# Fitting a minibinder to a non-specific lipid-transfer protein

Let's begin with the surface our binder covers. It is a mostly helical face of a non-specific lipid-transfer protein from flowering plants, with a strip of valines and isoleucines flanked by charged and polar side chains.

Here is the target: MKIHPVKGDRRVVVDSISLVDRLGPCINYLRAVGPLSPECCRGVSSLNRAAETTSDRQTACRCLKSANRRIPGLNQGAASSLPGKCNVNIGYPISPSVDCSKVK

And here is the starting binder, 87 residues long: SSEEKIKRILEKLEEVLEEQVRKLEKYPNNSEARVLIEIMEELFGDLKEAVEEEPMSPEEVDRIARKLAKLMRKLVKRFIEEQRAAQ

The two are predicted to dock like this:
Amino acid sequence: MKIHPVKGDRRVVVDSISLVDRLGPCINYLRAVGPLSPECCRGVSSLNRAAETTSDRQTACRCLKSANRRIPGLNQGAASSLPGKCNVNIGYPISPSVDCSKVK
Amino acid sequence: SSEEKIKRILEKLEEVLEEQVRKLEKYPNNSEARVLIEIMEELFGDLKEAVEEEPMSPEEVDRIARKLAKLMRKLVKRFIEEQRAAQ
């Protein structure tokens, strides 16, 4: 049985909690009001390692895209530079315009 | 009943949310504090919607609620430590 996540899906909630937990240290950097911390980069790296399947990576992409739209004062330059500054290749840009269905 | 158990779990989580929000309200002009409040409120709302949209066991709701409570405390603790270090 194939299940597609829908609004209010418990898996989306759990994944969102995990995302915020890993990237919480990045909030000030993403808003361009603070430095890039080692804790933030460890969070980015851990997110990348935890996304083992194409489905995992697409879900992470959608969560990041949603968070990108919801954070007041988010700096797009900081967001787009974050993986590279942490020496992590996640395979897609952190941007409100990314097409997460094309993430492999 | 399961419904009553879930209601109590969510009420306890809401109390944690309110406690953490009160800590952040001590920084009324701080934009990071406002972002954290919005994130925590959105995650709590997302859990409430998930419970309404699909049957979940009290054990599953409790597990998720504990993760969220731990996250909320972690976010607020880090914020406060950063404010104290900046003084």

The binder lays its second and third helices along the target's V14, I17 and V20, and makes salt bridges with the target's R10, D21 and R70. Every structure and binding outcome I describe is computed by a model, not measured.

At each step, a script mutates the best design so far, which I call the parent. Mutations carry forward only when the variant outranks that parent.

## The second helix and its neighbors

We start with A to V at position 50. The short version: likely no change in binding. The binder's alanine rests against target G8, while the larger valine reaches target D9, R10 and V13. The backbone of binder P55 also gains a hydrogen bond to target R10. Extra contacts need not improve a prediction, and we keep the starting design.

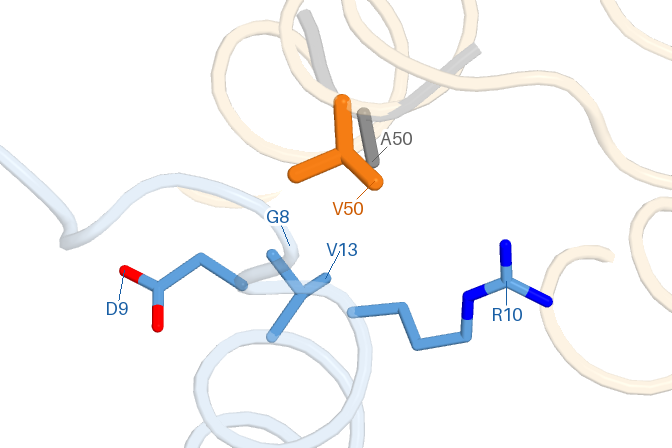
A to V at binder position 50, with the old side chain in gray, the new one in orange, and target G8, D9, R10 and V13 in blue. Each close-up shows one of several predicted models, with close polar atoms joined by dashes; the text follows the consensus of the predictions, so the two can differ.

Step two pairs E to H at position 38 with E to R at position 53. Per the model, this probably boosts affinity. Both glutamates only graze the target. Now H38 settles against target R70 and P72, while R53 leans on target G8 and hydrogen-bonds to the backbone of target P5. I can't divide the credit, and both mutations enter the new parent.

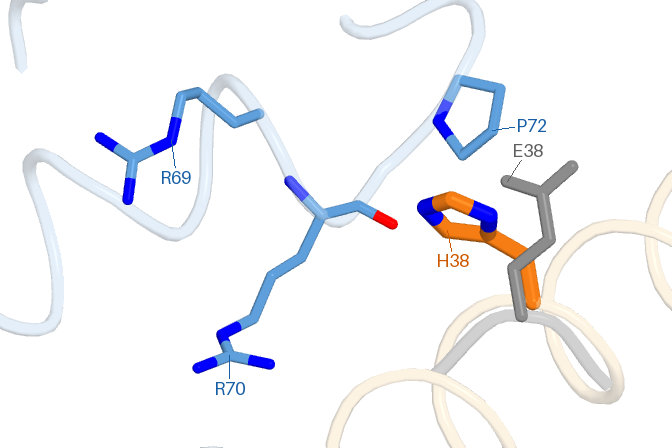
E to H at binder position 38, beside target R69, R70 and P72.

Next we evaluate H to D at position 38 with L to Y at position 43, which hurts predicted binding badly. Aspartate gives up the histidine's packing against target R70 and P72. Tyrosine keeps the leucine's partners, target S16 and V20, and adds I17, but binder I39 loses target V20. Lost packing, crowding by the ring, or both could be responsible.

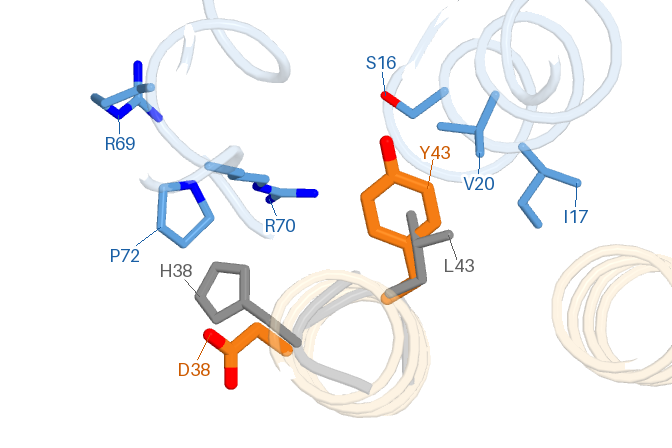
L to Y at binder position 43 and H to D at position 38, with target S16, I17, V20, R70 and P72.

If the binder takes L to I at both positions 68 and 71, on the neighboring third helix, the complex is expected to form less readily. Both residues still touch target I17, and position 71 keeps target V20 and D21. Contacts appear elsewhere, while binder I64 loses target V14. Perhaps branching nearer the backbone disturbs the fit, but the contacts offer no clear explanation.

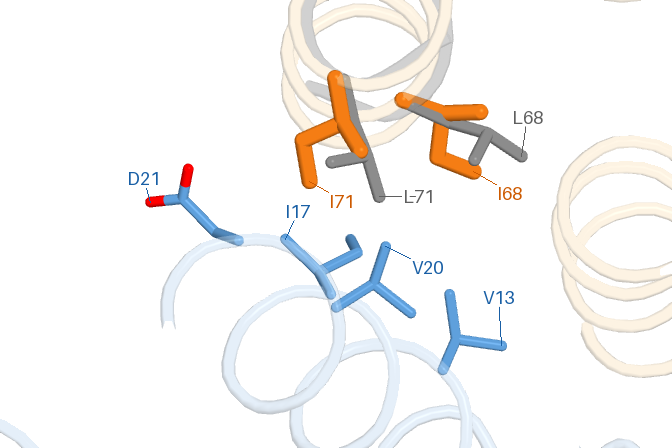
L to I at binder positions 68 and 71, with target V13, I17, V20 and D21.

Now take I to F at position 39 with L to F at position 75. I'd call this a heavy loser for predicted binding. Both original residues meet target V20. F39 trades it for target I71, while F75 keeps it and spreads to target D21 and G24. The rings may be too bulky here, though this step cannot separate their effects.

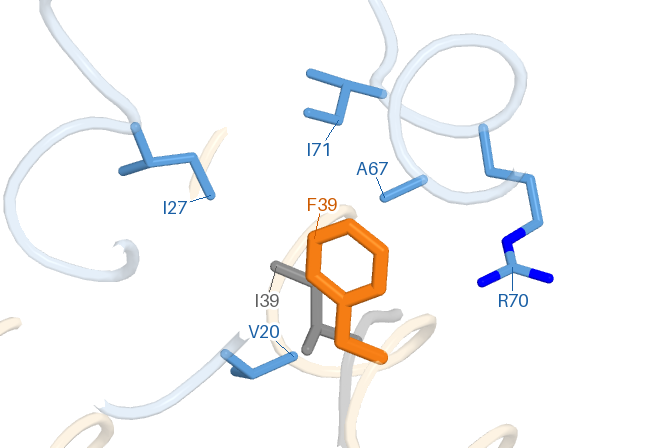
I to F at binder position 39, among target V20, I27, A67, R70 and I71.

## Around the target's N28 and R31

Step six is E to D at position 32 with L to D at position 75. In short, binding is likely much worse. Position 32 exchanges its hydrogen bond and packing with target N28 for a salt bridge to target R31. Position 75 all but loses target V20. I suspect the cost of putting a charge beside that valine, although either mutation could contribute.

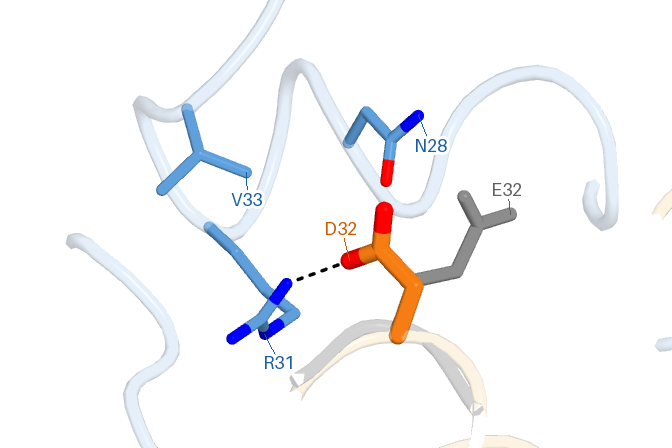
E to D at binder position 32, near target N28, R31 and V33.

According to the model, S to K at position 31 probably leaves affinity unchanged. The binder's serine hydrogen-bonds to target R31, whereas lysine hardly brushes it. That bond appears dispensable, perhaps because water can replace it at the edge of the interface. The parent keeps its serine.

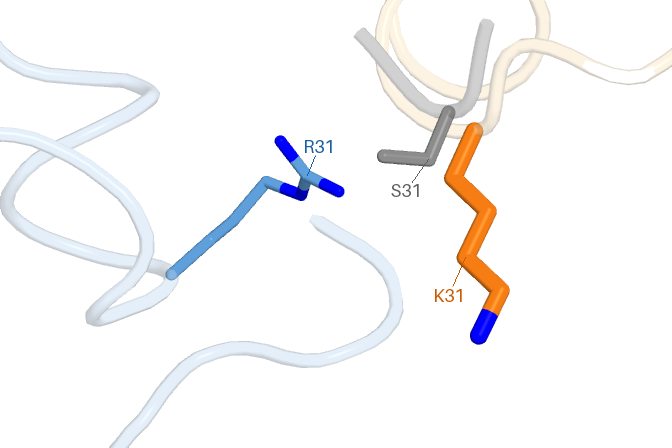
S to K at binder position 31, beside target R31.

## The nonpolar strip and its borders

We then test R to F at position 53 with L to D at position 68, which severely harms modelled binding. In the parent, R53 contacts target P5 and G8, and L68 covers target I17. The model cannot place the variant reliably, so I have no new contacts to interpret. Burying aspartate against isoleucine is a plausible problem, but phenylalanine also lacks the arginine's hydrogen-bonding side chain.

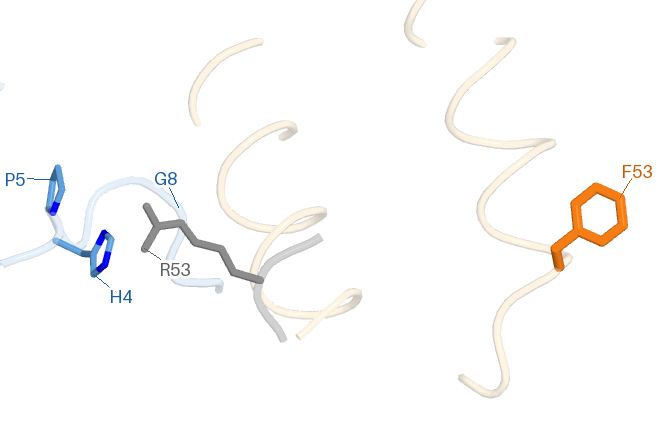
R to F at binder position 53, with the variant laid onto the parent's pose near target H4, P5 and G8.

Give the binder E to W at position 42 and K to N at position 74, and the complex is predicted to form about as readily. Their salt bridges, to target R70 and D21 respectively, disappear, and N74 finds no lasting partner. Tryptophan lies against target V20, A67, R70 and I71. Nearby, binder I39 gains target I71, while binder V35 and H38 lose some packing. Gains and losses may cancel, and the parent stands.

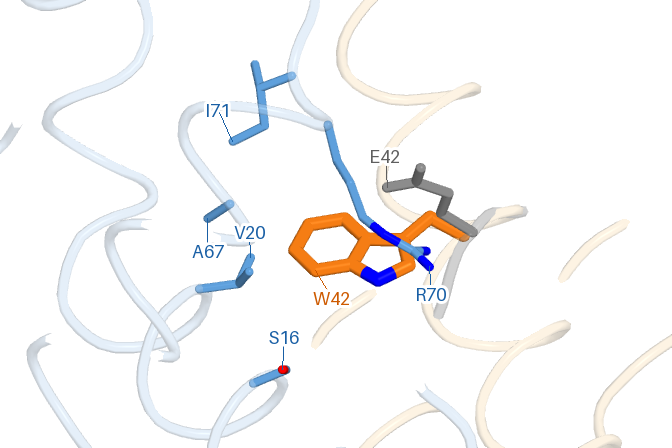
E to W at binder position 42, among target V20, A67, R70 and I71.

I'd call R to N at position 78 neutral for predicted binding. The long arginine reaches target P25, while the shorter asparagine makes no consistent contact. Binder R53 also slips off target G8. These peripheral contacts seem to contribute little, and we retain the arginine.

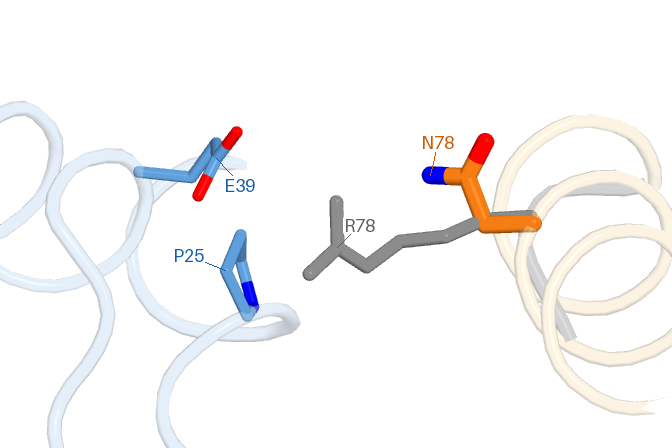
R to N at binder position 78, with target P25 and E39.

For K to R at position 74, the short answer is that binding likely stays the same. Either side chain offers a positive charge on a long arm, and either forms the salt bridge with target D21. Lysine remains in the parent.

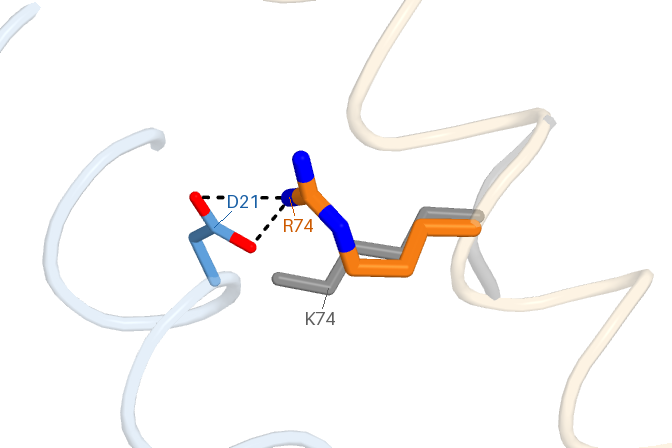
K to R at binder position 74, beside target D21.

## From the target's R70 across to N28

Per the model, E to M at position 42 probably raises affinity. Glutamate's salt bridge to target R70 gives way to packing against R70 and I71. Binder V35 moves from target P72 to I27, and binder I39 gains target I71, though binder E32 and H38 lose some packing.

My reading is that flexible methionine suits the isoleucine and the arginine's hydrocarbon stem. Tryptophan reaches this patch without a net gain, but it is bulkier and comes with a second mutation. M42 joins H38 and R53 in the new parent.

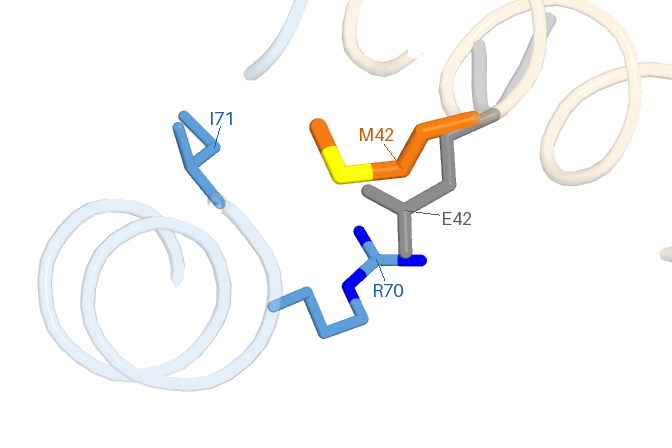
E to M at binder position 42, beside target R70 and I71.

If this parent undergoes E to K at position 32, we expect the complex to form about as readily. The hydrogen bond to target N28 is replaced by contact with target I27, while binder V35 loses that isoleucine and binder L75 loses target V20. The position apparently tolerates even a reversed charge, but we keep glutamate.

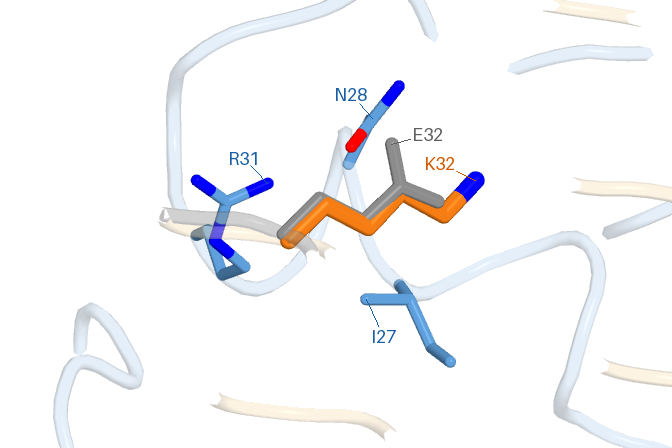
E to K at binder position 32, near target I27, N28 and R31.

What about L to E at position 43? I'd call it a big loser for computed binding. Leucine sits against target S16 and V20. Glutamate hydrogen-bonds to that serine and forms a salt bridge with target R70, but abandons the valine. Neighboring contacts rearrange too, with binder V35 losing target I27 and binder I39 losing target I71. The new polar bonds probably cannot repay the lost packing and the cost of stripping water from a charge.

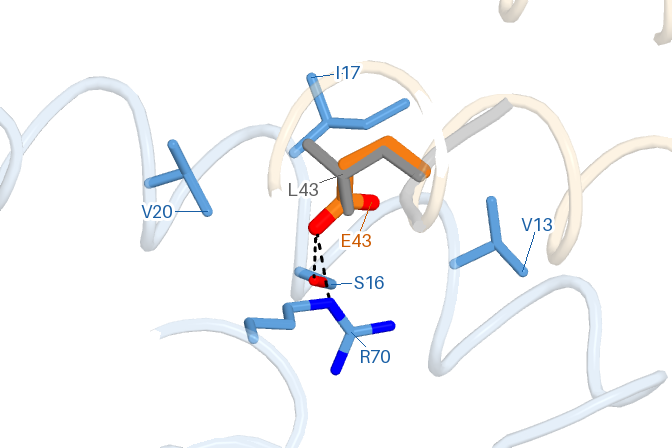
L to E at binder position 43, among target V13, S16, I17, V20 and R70.

Next come E to Q at position 32 and E to D at position 60. Briefly, binding is likely unchanged. Glutamine preserves the hydrogen bond to target N28 and adds packing there, while aspartate preserves the packing and salt bridge with target R10. Binder V35 loses target I27, but the chemistry is largely conserved. Neither mutation carries forward.

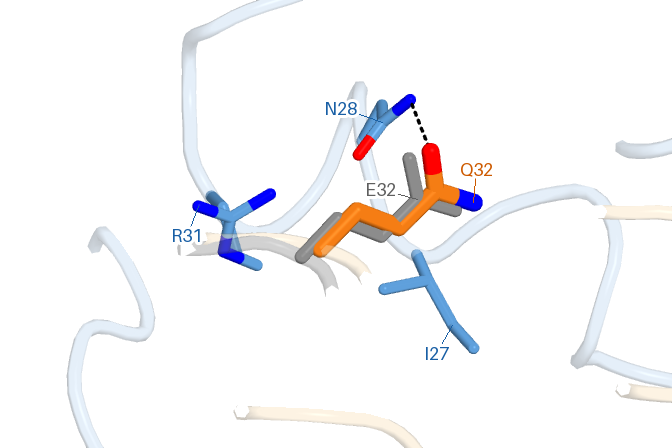
E to Q at binder position 32, near target I27, N28 and R31.

## Around the target's I17 and V20

The model suggests that K to N at position 67 does not alter affinity. Lysine and asparagine each only skim target I17, so there seems to be little interaction to lose, and none is gained. The parent stays as it is.

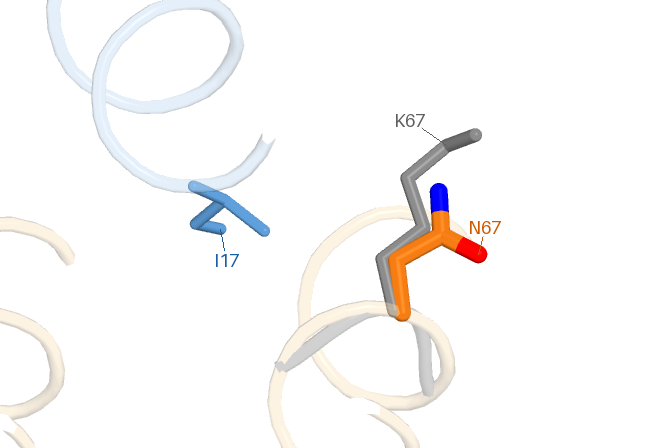
K to N at binder position 67, near target I17.

We now evaluate I to F at position 39 on its own, and it sharply weakens predicted binding. Isoleucine spans target V20 and I71. Phenylalanine touches target I27 and I71, leaving the valine, and binder M42 loses target I71. So in this parent the ring alone is enough to do harm, probably through its shape, and it may also account for the earlier result with F75.

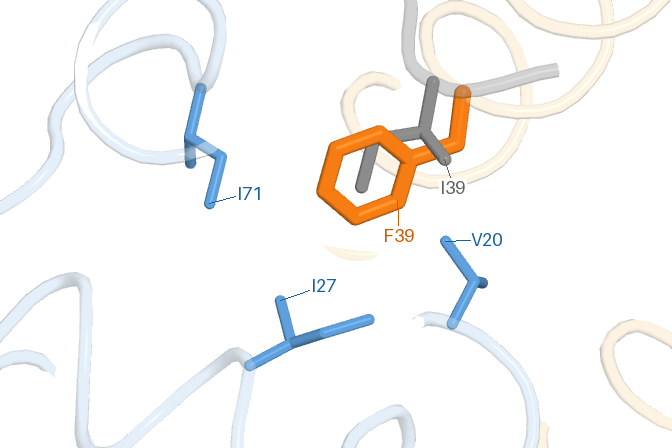
I to F at binder position 39, with target V20, I27 and I71.

With E to Q at position 32 and L to Q at position 71, the complex is predicted to form far less readily. Q32 again keeps its hydrogen bond to target N28 and packs against it. At position 71, leucine covers target I17, V20 and D21, but glutamine retains only D21. Since Q32 is tolerated in an earlier pairing, I suspect the lost leucine, though it is never changed alone.

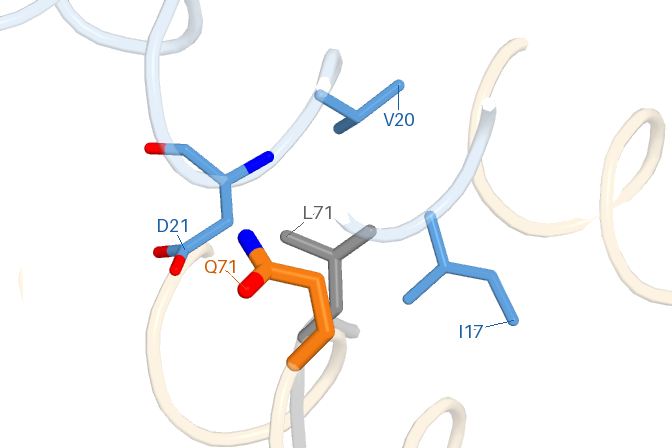
L to Q at binder position 71, with target I17, V20 and D21.

## The whole interface

The best design carries E to H at position 38, E to M at position 42 and E to R at position 53. Its predicted binding is far better than that of the starting design, and the model is confident in its interface.

Here is its sequence: SSEEKIKRILEKLEEVLEEQVRKLEKYPNNSEARVLIHIMEMLFGDLKEAVEREPMSPEEVDRIARKLAKLMRKLVKRFIEEQRAAQ

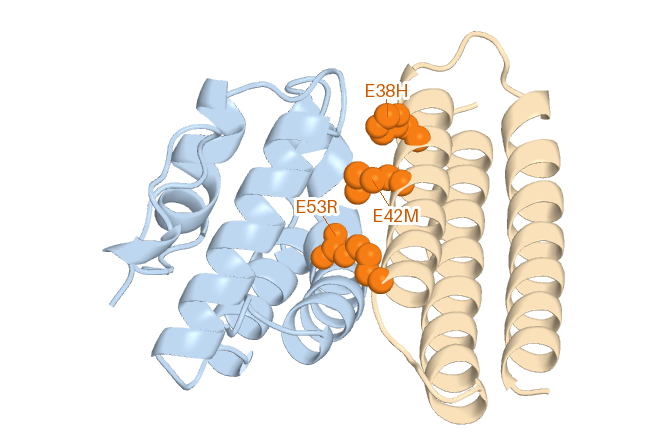
The final complex, with the target in pale blue, the binder in pale orange, and the side chains that differ from the start as orange spheres.

So what does this target want? At the center, the predictions favor aliphatic side chains over the target's I17 and V20: isoleucine at binder position 39 and leucines at 43, 68, 71 and 75. Every variant that alters this group fares worse, although only positions 39 and 43 are tested alone.

Beside that core, they favor methionine at binder position 42, against target R70 and I71. They also favor binder H38 and R53, introduced as a pair. In the final complex, H38 lies against target P72 and hydrogen-bonds to the backbone of target R70, while R53 is not among the main contacts.

The rim is more forgiving. Binder positions 31, 32, 50, 67, 74 and 78 accept substitutions with little predicted effect, and either acid at position 60 pairs with target R10. What the predictions disfavor is charge, polarity or aromatic bulk in the aliphatic core, even when the new side chain brings extra contacts, a hydrogen bond or a salt bridge.